Mutating a minibinder against the Extensin-like protein C-terminus

The target was the Extensin-like protein C-terminus from Aquamicrobium aerolatum.

Target sequence: MPANGLPAEELACRQRLEAAGVKFTPQPPLSDPSGCSAPWPITVTTLPGNVSLRPEATMTCAMAEATANFLSEHAQPIAQKLASSRITAIDQVSAYVCRPRTSDAAKLSEHALGSALDWGAVELANGSLVAVLGYKRDSAHAKLMQALRNAACGPFKTVLGPGSDADHTDHFHFDLAQRRNGGTWCR

Starting binder: MTERERYYYYLLAAMVIRNPGNPDQQRKVAARMGATPEEQAERIAEFQRRIAEEGPEAFRKSLLAR

Here is the predicted structure of the unmutated complex.
């Protein structure tokens, strides 16, 4: 075992997060007899560019890294292009939660593995507050949110939001569910 | 209601629906609305009550109708 008791891959991931400016706190393992499991969870408060994750969210290092990379490589350029402003905060509405999928109670959600994050809204440096629930069609905010959602497919393996089903009318759901073909499910 | 108040009203609803077993996360969202601890608890209890009575989908739709 490495000096910190972490697998080498976990330590390397955490070092990449630190280099990217992600602020996080290691957490004790999470588990439940129902199958929920995150052996090496972290709680993330800050993403690259001093972007606040509020409230802080518990997830795997891989999920945190995917989120950080998506923010830097896709979300910030999109926000600058479509809103002439950068994202300063992400308001999340779910991360690690030990519960089954709402669509199939016999299956665990990626939230139960710490491998999902639900985005409820973003705040922009220009003061704009853009919520997934209630944004108006044909507005600059709707175009921004649609572009963020479209760009999330690939960086995340599952992307859901308004129009996907009744449970996703108020947030975007991003997760890293592994599929045999490496494919995505973006609805 | 102001656009900022509307934003946090929506955010709290989503947080309560998605995290029934995590009162700490729910309170952190309520606190951003400028609420005292007592007001935070009252607002969360109201949302929980409405979700239980109406179901989460109907409750979400009622927020959009306002």
């Amino acid at each position: 075992m490495p000096a910190n008791g972490l697998p080498a891959e976990e330590l390397a991931c955490r070092q990449r997060l630190e280099a990217a400016g992600v602020k996080f706190t290691p957490q004790p393992p999470l588990s439940d007899p129902s199958g929920c499991s995150a052996p090496w969870p972290i709680t993330v408060t800050t993403l690259p560019g001093n972007v606040s994750l509020r409230p802080e969210a518990t997830m795997t290092c891989a999920m945190a890294e995917a989120t950080a990379n998506f923010l830097s490589e896709h979300a910030q350029p999109i926000a600058q292009k479509l809103a002439s402003s950068r994202i300063t905060a992400i308001d999340q509405v779910s991360a690690y939660v030990c519960r089954p999928r709402t669509s199939d109670a016999a299956k665990l959600s990626e939230h139960a593995l710490g491998s999902a994050l639900d985005w409820g809204a973003v705040e922009l440096a220009n003061g704009s507050l853009v919520a997934v629930l209630g944004y108006k069609r044909d507005s600059a905010h709707a175009k921004l949110m649609q572009a963020l959602r479209n760009a999330a497919c690939g960086p995340f393996k599952t992307v859901l939001g308004p129009g996907s089903d009744a449970d996703h009318t108020d947030h975007f759901h991003f997760d890293l569910a592994q599929r045999r073909n490496g494919g995505t499910w973006c609805r | 209601m102001t656009e900022r108040e509307r934003y946090y009203y929506y955010l709290l609803a989503a947080m309560v629906i998605r995290n029934p077993g995590n009162p700490d996360q729910q309170r952190k969202v309520a606190a951003r609305m400028g609420a005292t601890p007592e007001e935070q608890a009252e607002r969360i209890a109201e949302f929980q009550r409405r979700i239980a009575e109406e179901g989460p989908e109907a409750f979400r739709k009622s927020l959009l109708a306002r």

All structures and outcomes here were computed predictions, with no experiments to check them.

Step 1. Mutating the binder from A to Y at position 14, N to F at 19 and R to N at 60 was predicted to be very damaging. The variant had no reliable bound structure. In the starting design, A14 sat against target V93 and D170, loop residue N19 hydrogen-bonded to the V93 backbone, and R60 formed a salt bridge with target D170. Tyrosine may have been too large, phenylalanine could not donate that hydrogen bond, and asparagine lacked arginine's charge and reach. The starting design remained the template, the best design so far.

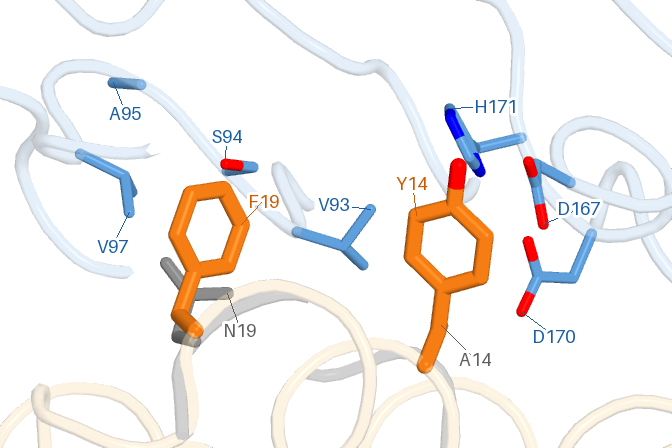
N to F at 19 and A to Y at 14, overlaid on the starting pose near V93, S94 and D170, with old side chains gray, new ones orange and target residues blue. Only one of the repeated predictions is pictured each time, with dashes for its possible hydrogen bonds; the discussion ignores those that don't recur across predictions.

Step 2. With L to Y at position 11 and Q to N at 25, the binder was predicted to bind more tightly. On helix 1, L11 had rested on target D91 and V93. Tyrosine retained that packing, extended it to Q92 and added hydrogen bonds to the backbone of R54 and Q92. On helix 2, the shorter N25 kept its contacts with target P55 and E56 but lost a hydrogen bond to Q92. Tyrosine's polar tip was a plausible source of the gain, although it was not tested alone. Both mutations entered the template.

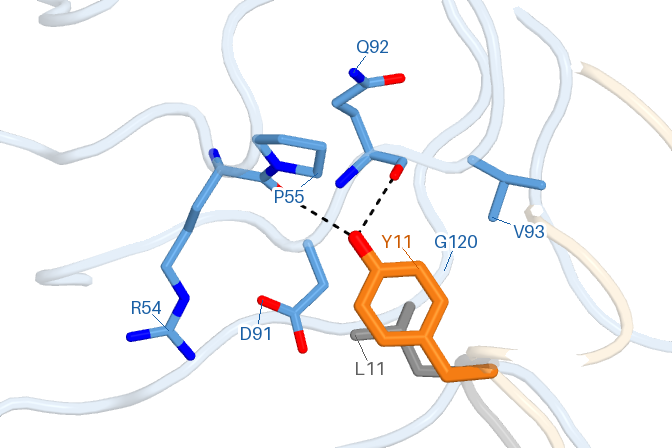
L to Y at 11, with target R54, D91, Q92 and V93.

Step 3. Y to W at position 10 plus R to M at 18 was predicted to be tolerated, with no real change from the template. W10 still lay on target L133 and D170, and it also touched G120 and hydrogen-bonded to D170. M18 stayed against target V93 and H171, escaping arginine's unfavorable closeness to the positive target R99 but giving up hydrogen bonds to R99 and D167. Gains and losses may have cancelled, and neither mutation was kept.

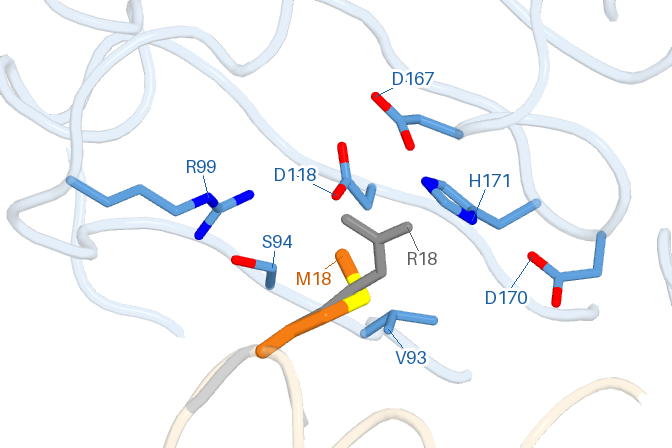
R to M at 18, with target V93, R99, D167 and H171.

Step 4. Y to F at position 7, Y to V at 11 and R to N at 18 were together predicted to be advantageous. F7 lost tyrosine's hydrogen bond to target D91 but packed more broadly, across D91, A121, E123, L129, V130 and A131. That partly nonpolar strand surface seemed well suited to a plain aromatic ring. V11 touched only D91, so the hydrogen bonds made by Y11 were dispensable in this combination. N18 removed the positive charge near target R99 and hydrogen-bonded to D170 and H171, as a small neutral amide is well equipped to do. All three were carried forward, with no way to divide the credit.

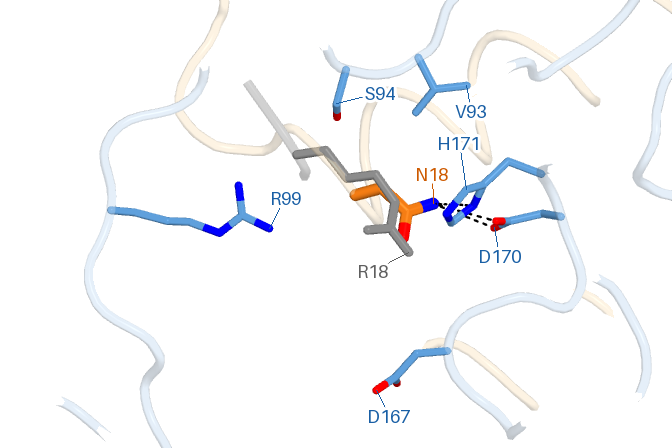
R to N at 18, with target V93, R99, D170 and H171.

Step 5. F to Y at position 7, K to R at 28 and R to A at 32 were expected to hurt badly. No dependable pose emerged, and the template stood. K28 had leaned on target P55, while R32 had formed salt bridges with target D91 and E123 despite lying near the like-charged R54. Alanine could supply neither the salt bridges nor the packing on R54, which may have mattered. Tyrosine at 7 had been compatible with the earlier designs, so its return was not a sufficient explanation.

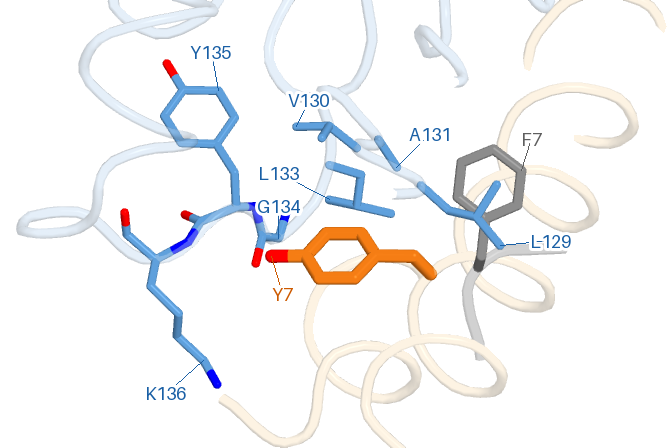
F to Y at 7, overlaid on the template's pose, with target L129, V130, A131 and L133.

Step 6. A much weaker interaction was predicted for F to Y at position 7, N to R at 18 and V to I at 29. The variant could not be placed with confidence and was dropped. Arginine could have restored the repulsion with target R99, and isoleucine added bulk where V29 met target P55. Yet Y7 and R18 had both been present in well-defined complexes with L or Y at 11. They may have suited V11 less well, or I29 may have been the problem.

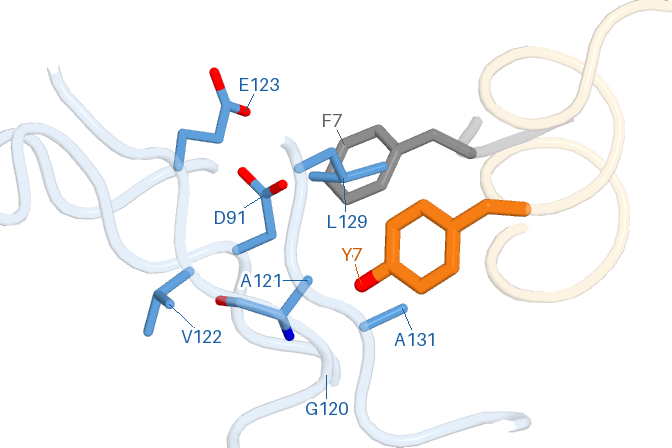
F to Y at 7, with target D91, A121, E123, L129 and A131.

Step 7. The combination of Y to I at position 10, E to D at 57 and S to R at 62 was predicted to be neutral. I10 held on to target L133 but no longer reached A131, while D57 and R62 on helix 4 made no lasting target contact. Elsewhere, binder Y8 gained a hydrogen bond to target E123, but N18 lost one to H171 and R60 lost one to A166. The template was unchanged, though the result suggested that position 10 did not need an aromatic ring.

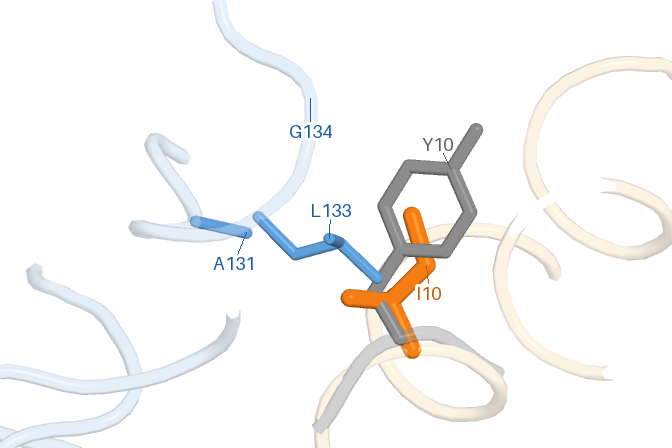
Y to I at 10, with target A131, L133 and G134.

Step 8. R to A at position 4 with N to D at 18 was predicted to be severely damaging. There was no trustworthy complex to inspect. Alanine shortened a side chain that had packed against target L129. Aspartate kept roughly the shape of N18 but replaced its hydrogen-bond donor with a negative charge beside the acidic target D170. Repulsion there was a reasonable, unproven explanation, and both mutations were discarded.

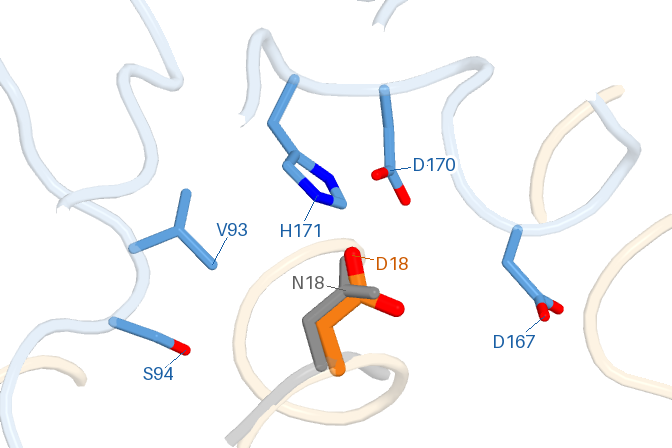
N to D at 18, overlaid on the template's pose, with target D167, D170 and H171.

Step 9. After I to L at position 17, N to T at 25 and R to M at 60, the binder was predicted to bind far more weakly. It found no convincing pose, so the template stayed. I17 had only grazed target D170, and N25 had rested on target P55. R60 had more to lose: packing on target L133, hydrogen bonds to T169 and the A166 backbone, and the D170 salt bridge. Methionine could imitate only the packing, making it the likeliest suspect.

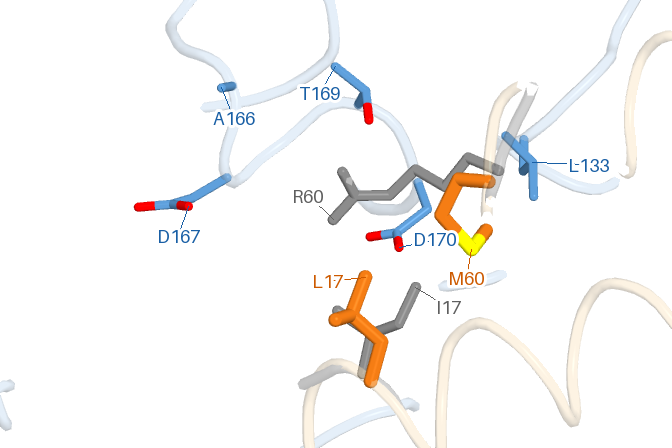
R to M at 60 and I to L at 17, overlaid on the template's pose, with target L133, A166, T169 and D170.

Step 10. N to V at position 18 and R to F at 32 were expected to hurt greatly. The binding mode became uncertain, and neither was kept. Valine could not replace the hydrogen bonds from N18 to target D170 and H171, nor could phenylalanine pair with target D91 and E123 as R32 had. Since nonpolar methionine had been tolerated at 18 in step 3, valine's branched shape or the loss of R32 may have mattered more than polarity at 18.

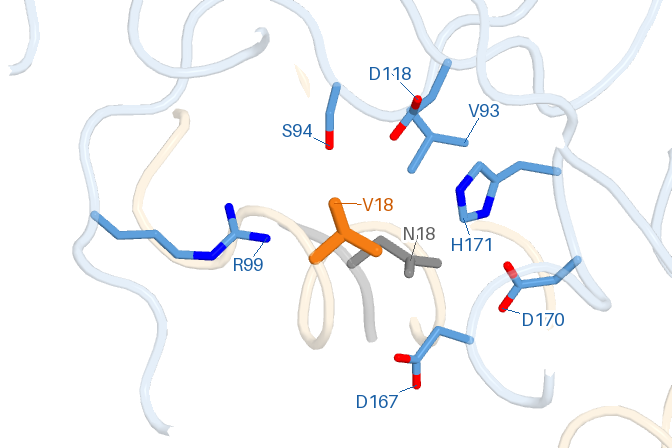
N to V at 18, overlaid on the template's pose, with target V93, D170 and H171.

Step 11. A to V at position 14, N to L at 19 and R to Y at 32 were predicted to be highly damaging. With no reliable pose, the clues came from the template, which was retained. Valine added bulk where A14 met target D170, leucine lacked the amide that bound the target V93 backbone, and tyrosine removed the charge near D91 and E123. As in step 1, positions 14 and 19 changed together, so their effects could not be separated.

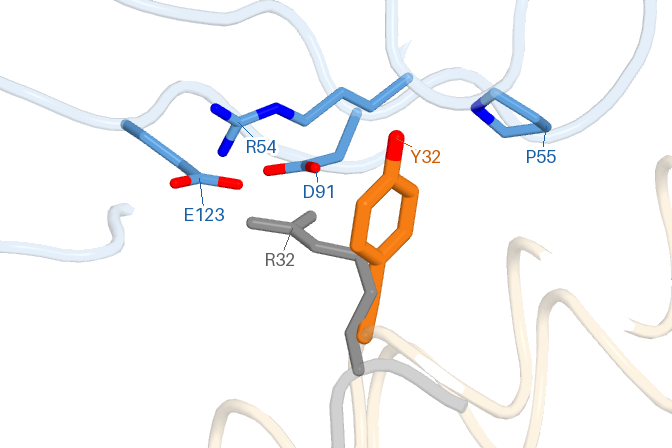
R to Y at 32, with target R54, P55, D91 and E123.

Step 12. Y to I at position 10, E to D at 57 and L to V at 63 were expected to help. I10 packed against target L133, D57 only brushed A166, and V63 had no persistent target contact. Binder Y8 gained a hydrogen bond to target E123, N19 met S94, and L64 reached G134. Step 7 had shown the same gains, but here N18 and R60 also kept their hydrogen bonds. The two variants differed only at 62 and 63, so any effect was probably indirect, and the contacts did not reveal how it arose. This became the template.

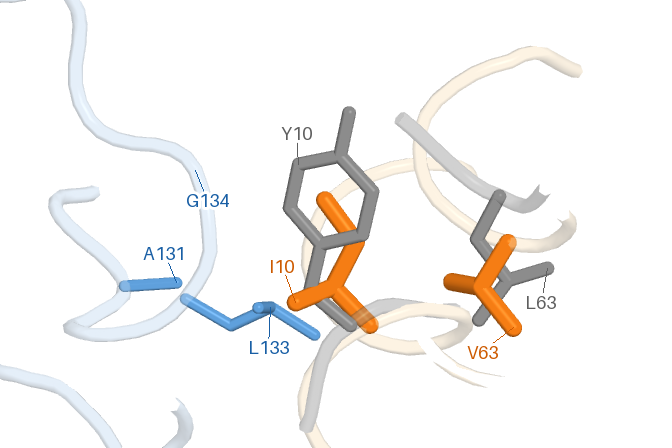
Y to I at 10 and L to V at 63, with target A131, L133 and G134.

Step 13. Much weaker binding was predicted for R to I at position 4, F to S at 7 and N to H at 19. I4 made only glancing contact with target G127 and L129. Of the broad surface covered by F7, serine touched just L129. H19 traded the hydrogen bond to the target V93 backbone for one to S94 and reached V97, while binder N18 lost its bond to H171. Removing the ring at 7 was the most conspicuous loss and probably contributed. The template was kept.

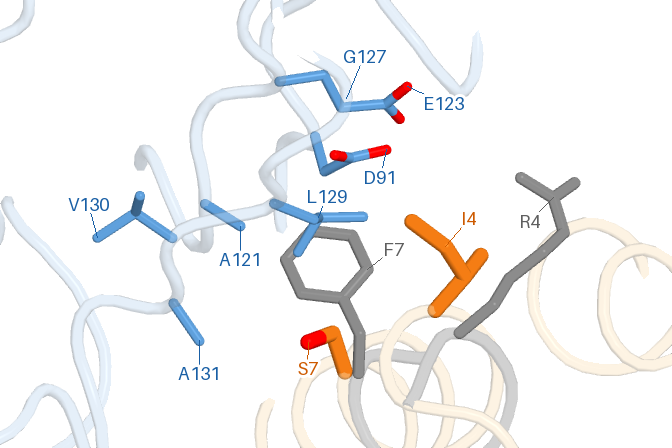
F to S at 7 and R to I at 4, with target D91, A121, E123, L129 and A131.

Step 14. M to P at position 15, R to N at 32 and L to V at 64 were predicted to be strongly damaging. No credible complex resulted, and the mutations were set aside. M15 had spanned target P55 and V93, and proline would be expected both to lose that reach and to distort helix 1. The other mutations shortened side chains that had packed on target R54 (from R32) and on L133 and G134 (from L64).

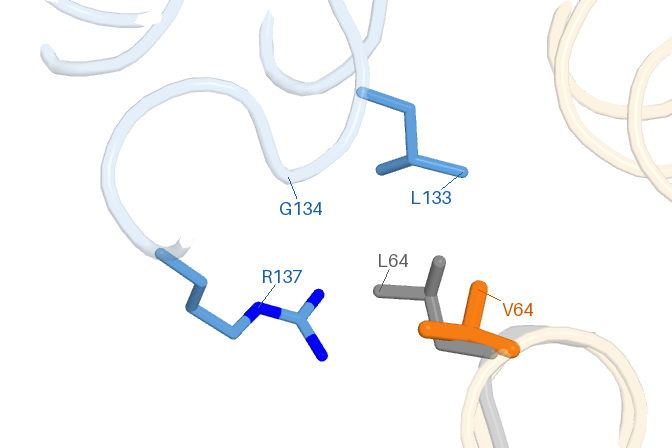
L to V at 64, with target L133, G134 and R137.

Step 15. N to H at position 18 with R to Y at 60 was expected to hurt. H18 packed on target V93, D170 and H171 and still hydrogen-bonded to D170, but no longer to H171. Y60 kept the packing on target L133 and hydrogen-bonded to D170, but lost the salt bridge and the bonds to A166 and T169. Both rings found a place, apparently at the cost of useful polar contacts. Neither was adopted.

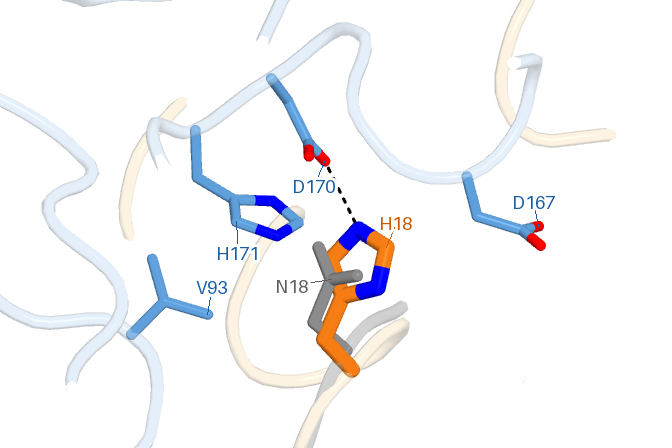
N to H at 18, with target V93, D167, D170 and H171.

The best design was the template from step 12, which had a confidently modelled interface and was predicted to bind much more tightly than the start. It carried F7, I10, V11, N18, N25, D57 and V63.

Final binder: MTERERFYYIVLAAMVINNPGNPDNQRKVAARMGATPEEQAERIAEFQRRIAEEGPDAFRKSVLAR

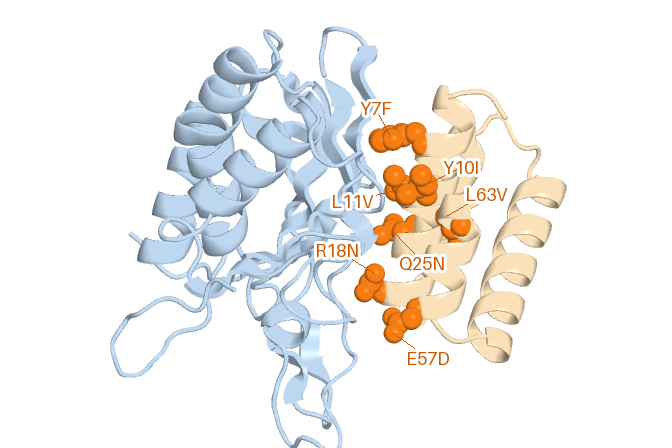
The final complex, with the target pale blue, the binder pale orange and side chains that differ from the start as orange spheres.

For this target, the predictions favored a binder whose first helix laid an aromatic ring at position 7 across target A121, L129 and A131, with Y8 hydrogen-bonding to E123. Modest nonpolar side chains sufficed at 10, against target L133, and at 11, against D91. A small residue at 14 fitted beside D170, and M15 bridged P55 and V93. The favored polar anchors were neutral amides at 18 and 19, facing target D170, H171 and the V93 backbone, and arginine at 60, paired with D170. Binder N25, K28 and V29 covered target P55, R32 lay against R54, and L64 added packing on L133.

The predictions disfavored variants with serine at 7, more bulk at 14, proline at 15, a negative charge at 18, or any tested replacement of N19, R32 or R60. Each of these came with other mutations, so they were warnings about combinations and did not establish the cost of any single change.